Scientist: The surface our nanobody covers is a short strand with neighbouring loops and helices, on a SAV-6107-like HEPN domain-containing protein from Candidatus Rokubacteria.

The target sequence is MRDRLRVVDRSLKDATVTAISDDLRFQTAYEAALQLATIVLAAAGYRSTAQRGHHWVAFEALAEILGPDHREVADYLQQAKDKRHRSHYDAVGEIAESEVKELVVEVRKLKSTVLGWLRQRYPRLAP

The starting binder is QVQLQESGGGLVQPGGSLRLSCAASGTVFSINVLGWYRQAPGKERELVASISHDGGALYAESVEGRFTISRDNVKNTLYLQMNSLKPEDTAMYYCRDWRTGSWGQGTQVTVSS

A model of the two together, with the target as the first chain:
């Protein structure tokens, strides 16, 4: 649990490094979001498969496990997943810097939500 | 309006198997997550397994390796194959469409010697 959170913090910091492409910054912030969703699943006692749809179901599960108030961030992360997928097949430079900044902000908010939820529901797992 | 109808529950000995089905009708979204939940007497309803439209699945750790969720998108039917059943699997089992929030009526699974 703590090691996953350290990876989240490192990924969020790395996503602010302007010396690398915006596509790579976006992918790095996206991986932090996926790690946060994985933390929620693991803490609640669930495991995902390694099949194609596991990112999709992990983000959908945020609203199911954290509650319906988190539907909007789950939907936003599904859109980010689609942008990351297209970036792998399209020309470099399709991700705007404003999209990177927005994702970093949203993932930082999600981190705060997950930490608060861990402290309340699973205090032994919280840092 | 999605309507969900579970079937396939019953009484089985420990170590046995059952296959649950959930037929979905009405407005069925092509991009949905379908899930199986269970509720034992005196306990809260809990997610057992879920599967997305493209096959991504979640399992509760308590059933991983014993239960398999699958779906037939042509028939709009969700399945739960339950192997190596234990007395603690005894519960009313429900299916749910996460997009609409709809629930089925449930099917009872009882595992006793």

How do they meet?

Colleague: All structures and outcomes here are computed, not measured, and may be mistaken. Numbering runs sequentially along each chain. The binder's CDR2 pairs backbones with target Arg47 and Thr49, and rests against target Trp56 and Val57. CDR3 meets target Glu60 and Glu64, while the framework covers target Tyr46 and Arg47.

Scientist: What does Val33Thr+Tyr59Asn+Gly101Gln do?

Colleague: Predicted affinity increases, making this the baseline. In CDR1, Thr33 keeps valine's shape but adds a hydroxyl, turning packing against target Glu60 into a hydrogen bond. Asn59 retains the backbone pairing, and Gln101 grazes target Pro68. The new bond may help, but no mutation is isolated.

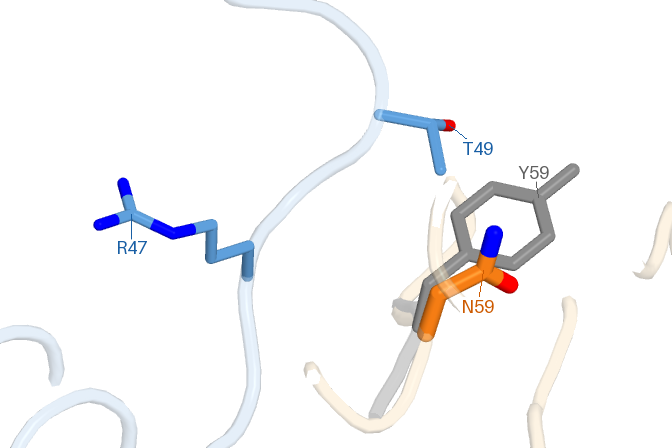
Tyr59Asn beside target Arg47 and Thr49, with the old side chain gray, the new orange and target residues blue. The close-ups each come from a single predicted structure, whose polar contacts are dashed; the description keeps to bonds found in a majority of the models.

Scientist: And Asn59Pro+Arg96Ser?

Colleague: Predicted affinity is far lower, with no reliable pose. Proline lacks the amide hydrogen for pairing with target Arg47, and serine cannot replace Arg96's salt bridge to target Glu64. Either could be responsible.

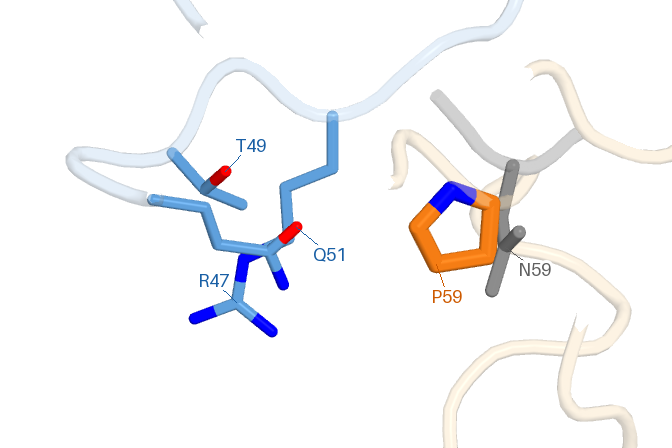
Asn59Pro beside target Arg47, Thr49 and Gln51.

Scientist: What about Ser52Ile+Leu58Phe+Trp98Lys?

Colleague: It underperforms badly in silico, and its placement is uncertain. Phenylalanine may crowd Leu58's site against target Leu41, Ser48 and Val57, or lysine may lose Trp98's broad helix contact. The effect of Ile52 cannot be separated.

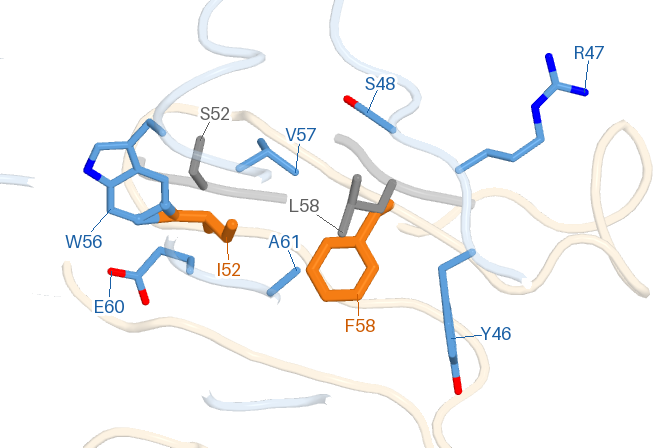
Leu58Phe and Ser52Ile near target Tyr46, Ser48, Trp56 and Val57.

Scientist: How does Thr33Asp+Asn59Asp fare?

Colleague: It is far inferior by the score. Asp59 gains a salt bridge to target Arg47, but Asp33 loses the bond to target Glu60 and lies against target Trp56. Repulsion between the two acids is a plausible cause.

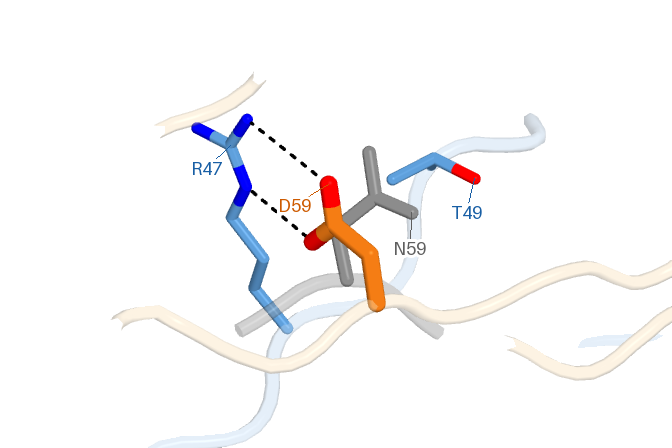
Asn59Asp beside target Arg47 and Thr49.

Scientist: And Ile31Arg+Trp98Phe?

Colleague: This design outperforms the baseline in silico and replaces it. Position 31 makes no lasting contact before or after. The smaller Phe98 leaves target Ala61 but still covers target Glu60 and Glu64, and Thr33 gains packing against that Glu60. These contacts don't clearly explain the gain.

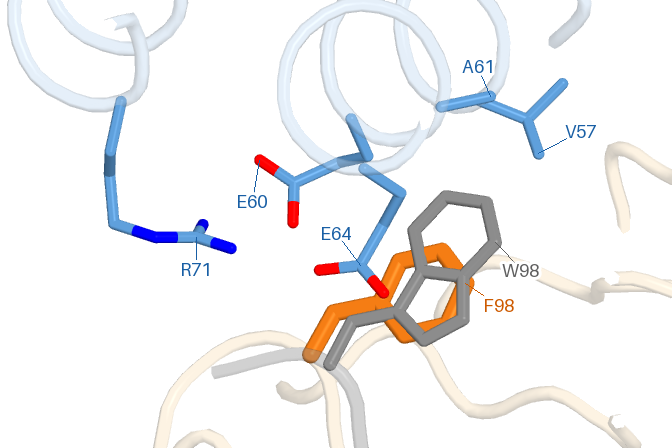
Trp98Phe near target Glu60, Ala61, Glu64 and Arg71.

Scientist: What comes of Asp54Ser+Arg96Ser?

Colleague: Predicted affinity decreases sharply. Asp54 only skims the target, whereas Arg96 forms a salt bridge with target Glu64, and neither serine holds a contact. Both designs carrying Arg96Ser fall steeply, suggesting that this charge pair matters.

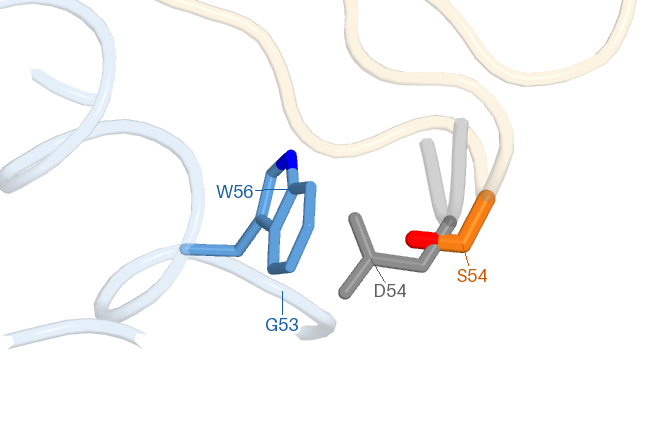
Asp54Ser near target Gly53 and Trp56.

Scientist: And Gly55Arg+Gly56Ser, in CDR2?

Colleague: It is less likely to bind, by the model. Both glycines lightly touch the target. Arg55 finds no partner, although Ser56 hydrogen bonds to the backbone of target Gly53. Perhaps the loop prefers glycine's conformational freedom.

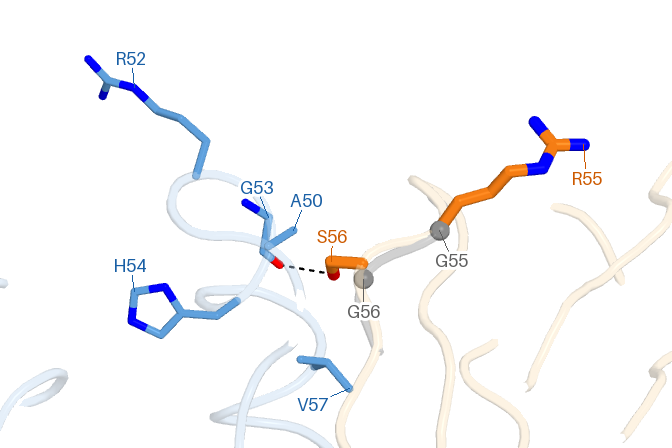
Gly55Arg and Gly56Ser near target Ala50, Arg52, Gly53 and Val57.

Scientist: What about Gly56Arg+Phe98Tyr?

Colleague: Predicted affinity is much lower, and no dependable pose emerges. Arginine may be too bulky near target Gly53, or tyrosine's hydroxyl may fit poorly against the helix.

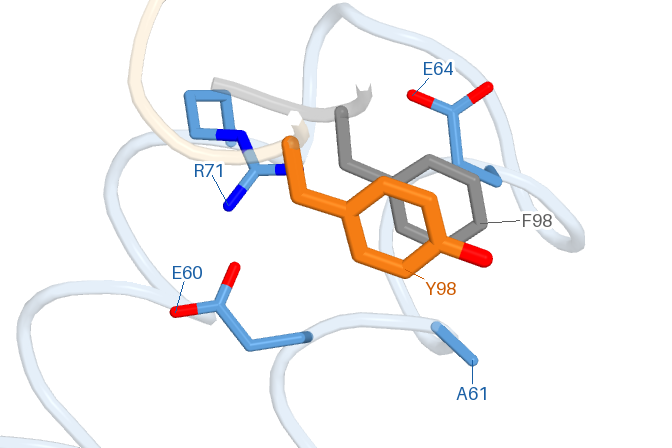
Phe98Tyr near target Glu60, Ala61, Glu64 and Arg71.

Scientist: Asp54Leu+Leu58Asn+Phe98His?

Colleague: By the model, it is far less likely to bind. With the pose unresolved, I can only infer that polar replacements spoil Leu58's hydrophobic packing or Phe98's helix contact. Leu54 may also contribute.

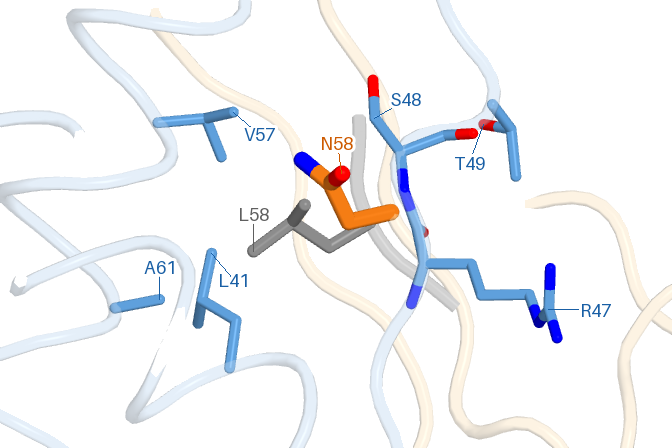
Leu58Asn overlaid on the baseline pose, near target Leu41, Ser48 and Val57.

Scientist: How about Ala57Pro+Asn59Ser?

Colleague: It underperforms in silico. Pro57 loses alanine's backbone pairing with target Thr49, bonding to target Ser48 instead. Ser59 still pairs with target Arg47 but also leaves Thr49. The strand edge seems less well matched.

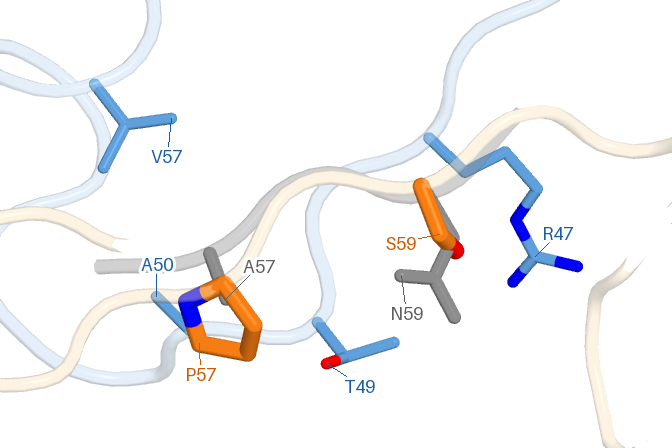
Ala57Pro and Asn59Ser beside target Arg47, Thr49 and Ala50.

Scientist: And Asn59Tyr+Phe98Leu?

Colleague: Predicted affinity decreases. The restored Tyr59 makes the same contacts as asparagine, while Leu98 keeps target Glu64 but loses target Glu60 and Arg71. A flat ring probably covers this helix better.

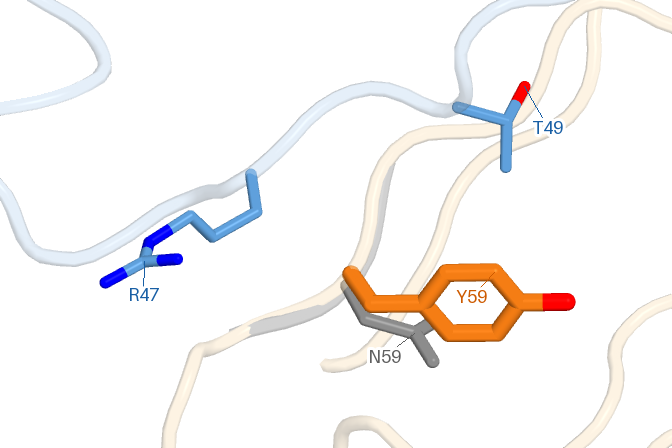
Asn59Tyr beside target Arg47 and Thr49.

Scientist: What does Thr33Lys+Ser50Phe+Gln101Glu give?

Colleague: A design far inferior by the score, despite added contacts. Lys33 forms a salt bridge with target Glu60 but approaches the positive target Arg71. Phe50 presses against the helix that serine only brushes, and Glu101 loses glutamine's faint contacts. Repulsion or crowding could outweigh the gains.

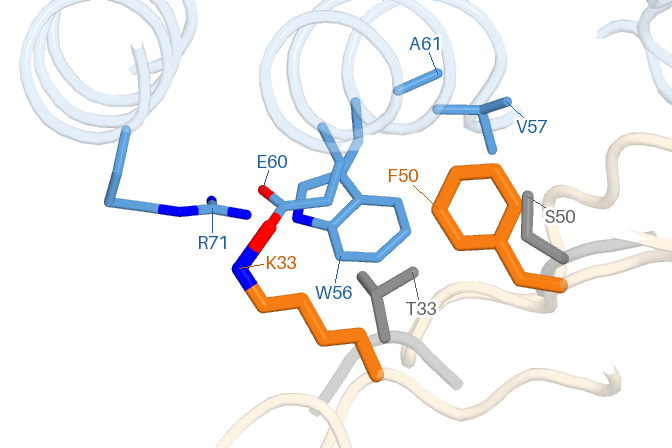
Thr33Lys and Ser50Phe near target Trp56, Val57, Glu60 and Arg71.

Scientist: And Asp54Glu+Arg99Lys?

Colleague: Predicted affinity is lower, though both charges are preserved. The longer Glu54 packs against target Arg52 and Gly53, while Lys99 just reaches target Arg71. Leu58 loses target Val57 and Asn59 loses target Thr49, so CDR2 may shift unfavorably.

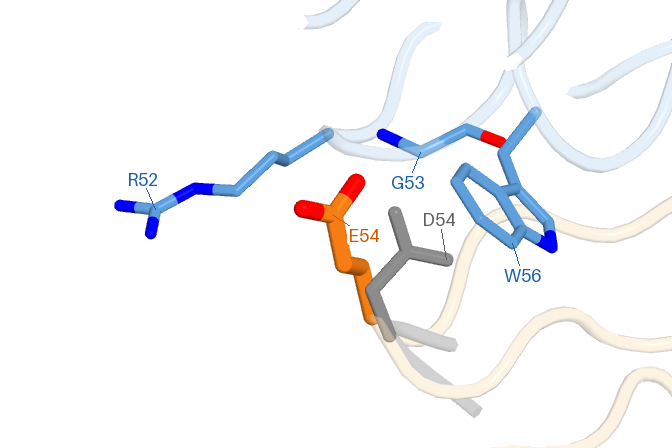
Asp54Glu near target Arg52, Gly53 and Trp56.

Scientist: What about Arg31Thr+Thr33Pro+His53Phe?

Colleague: It underperforms by a wide margin in silico. Position 31 stays out of contact, Pro33 trades target Glu60 for Trp56, and binder positions 52 and 53 both lose that tryptophan. Disturbing this patch probably accounts for the drop.

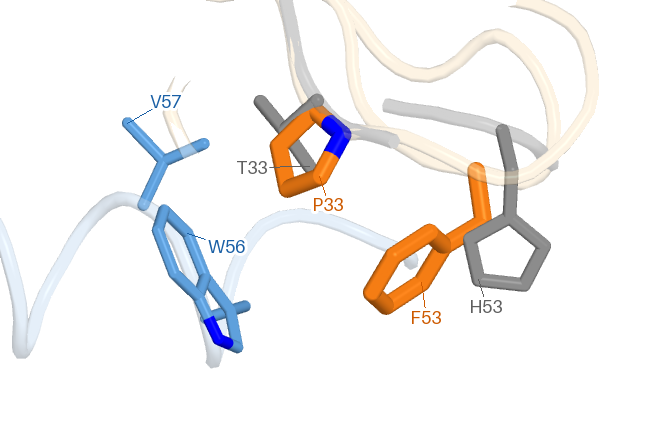
Thr33Pro and His53Phe near target Trp56 and Val57, with the old binder overlaid on the new pose.

Scientist: Leu58Glu+Arg99Tyr?

Colleague: Predicted affinity decreases greatly, leaving no trustworthy pose. Tyr99 removes a like charge near target Arg71, but Glu58 would put a charge into leucine's largely hydrophobic site, which is likely costly.

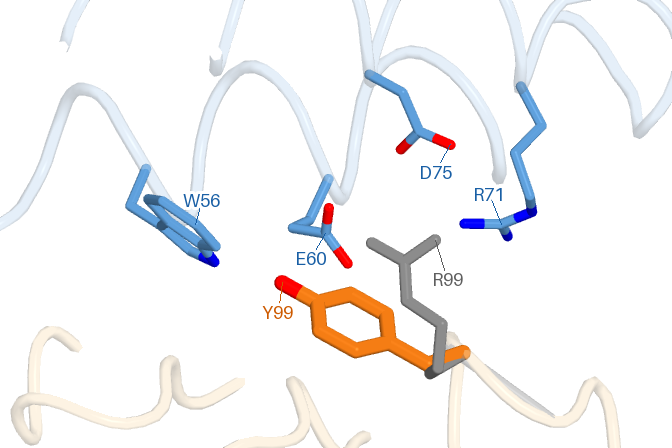
Arg99Tyr overlaid on the baseline pose, near target Trp56, Glu60, Arg71 and Asp75.

Scientist: And Leu34Met+Ser52Ile?

Colleague: It is superior by the score and becomes the baseline. Position 34 stays off the interface. Ile52 meets target Trp56 and Val57 as serine does, but with more hydrophobic surface, and Leu58 gains target Tyr46. Better packing is plausible, though Met34 could act indirectly. The earlier loss with Ile52 thus probably comes from its companion mutations.

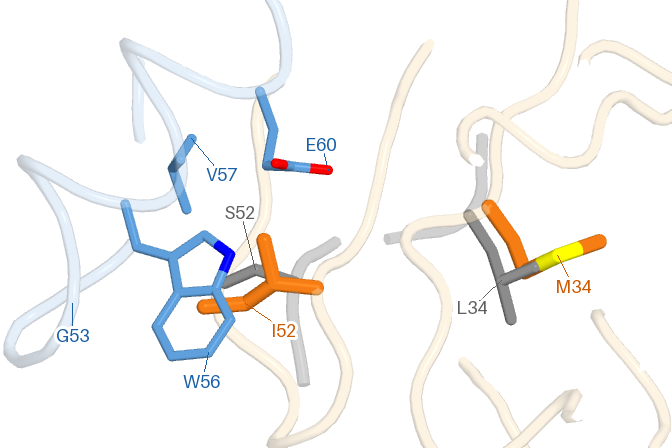
Ser52Ile and Leu34Met with target Gly53, Trp56, Val57 and Glu60.

Scientist: How does Arg99Val+Gln101Ala do?

Colleague: It is much less likely to bind, by the model, and cannot be placed reliably. In this baseline, Arg99 lies against target Arg71 despite their like charges and forms a salt bridge with target Asp75. Valine cannot make that bridge, which probably matters more than Gln101's glancing contacts.

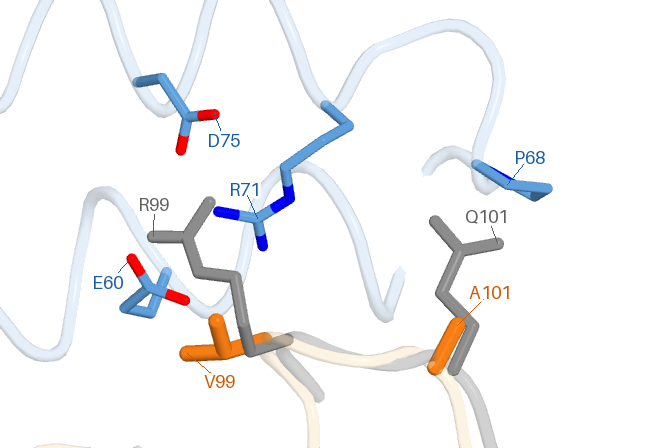
Arg99Val and Gln101Ala near target Pro68, Arg71 and Asp75.

Scientist: Which design is best overall?

Colleague: The one carrying Ile31Arg+Val33Thr+Leu34Met+Ser52Ile+Tyr59Asn+Trp98Phe+Gly101Gln. Its predicted affinity is far higher than the starting binder's, and its interface is confidently modelled.

Its sequence is QVQLQESGGGLVQPGGSLRLSCAASGTVFSRNTMGWYRQAPGKERELVASIIHDGGALNAESVEGRFTISRDNVKNTLYLQMNSLKPEDTAMYYCRDFRTQSWGQGTQVTVSS

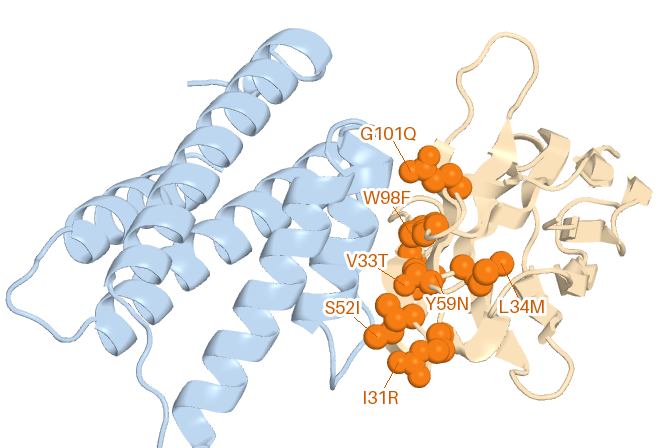
The whole final complex, with the target pale blue, the binder pale orange and side chains that differ from the start as orange spheres.

Scientist: So what does this target want from a binder?

Colleague: The predictions favor backbone pairing from binder Ala57, Asn59 and Glu61 to target Thr49, Arg47 and Gly45, with framework acids complementing that arginine. They favor aliphatic side chains at binder positions 52 and 58 around target Val57, and His53 against target Trp56. Along the helices, they favor a small hydrogen bond donor at binder position 33 for target Glu60, phenylalanine at 98, and arginines at 96 and 99 for target Glu64 and Asp75.

Because the mutations come in groups, individual preferences remain inferences. Still, the predictions argue against proline in the binder's pairing strand, replacing its glycines at 55 and 56, charge or proline at 33, polar or aromatic residues at 58, and giving up either CDR3 arginine.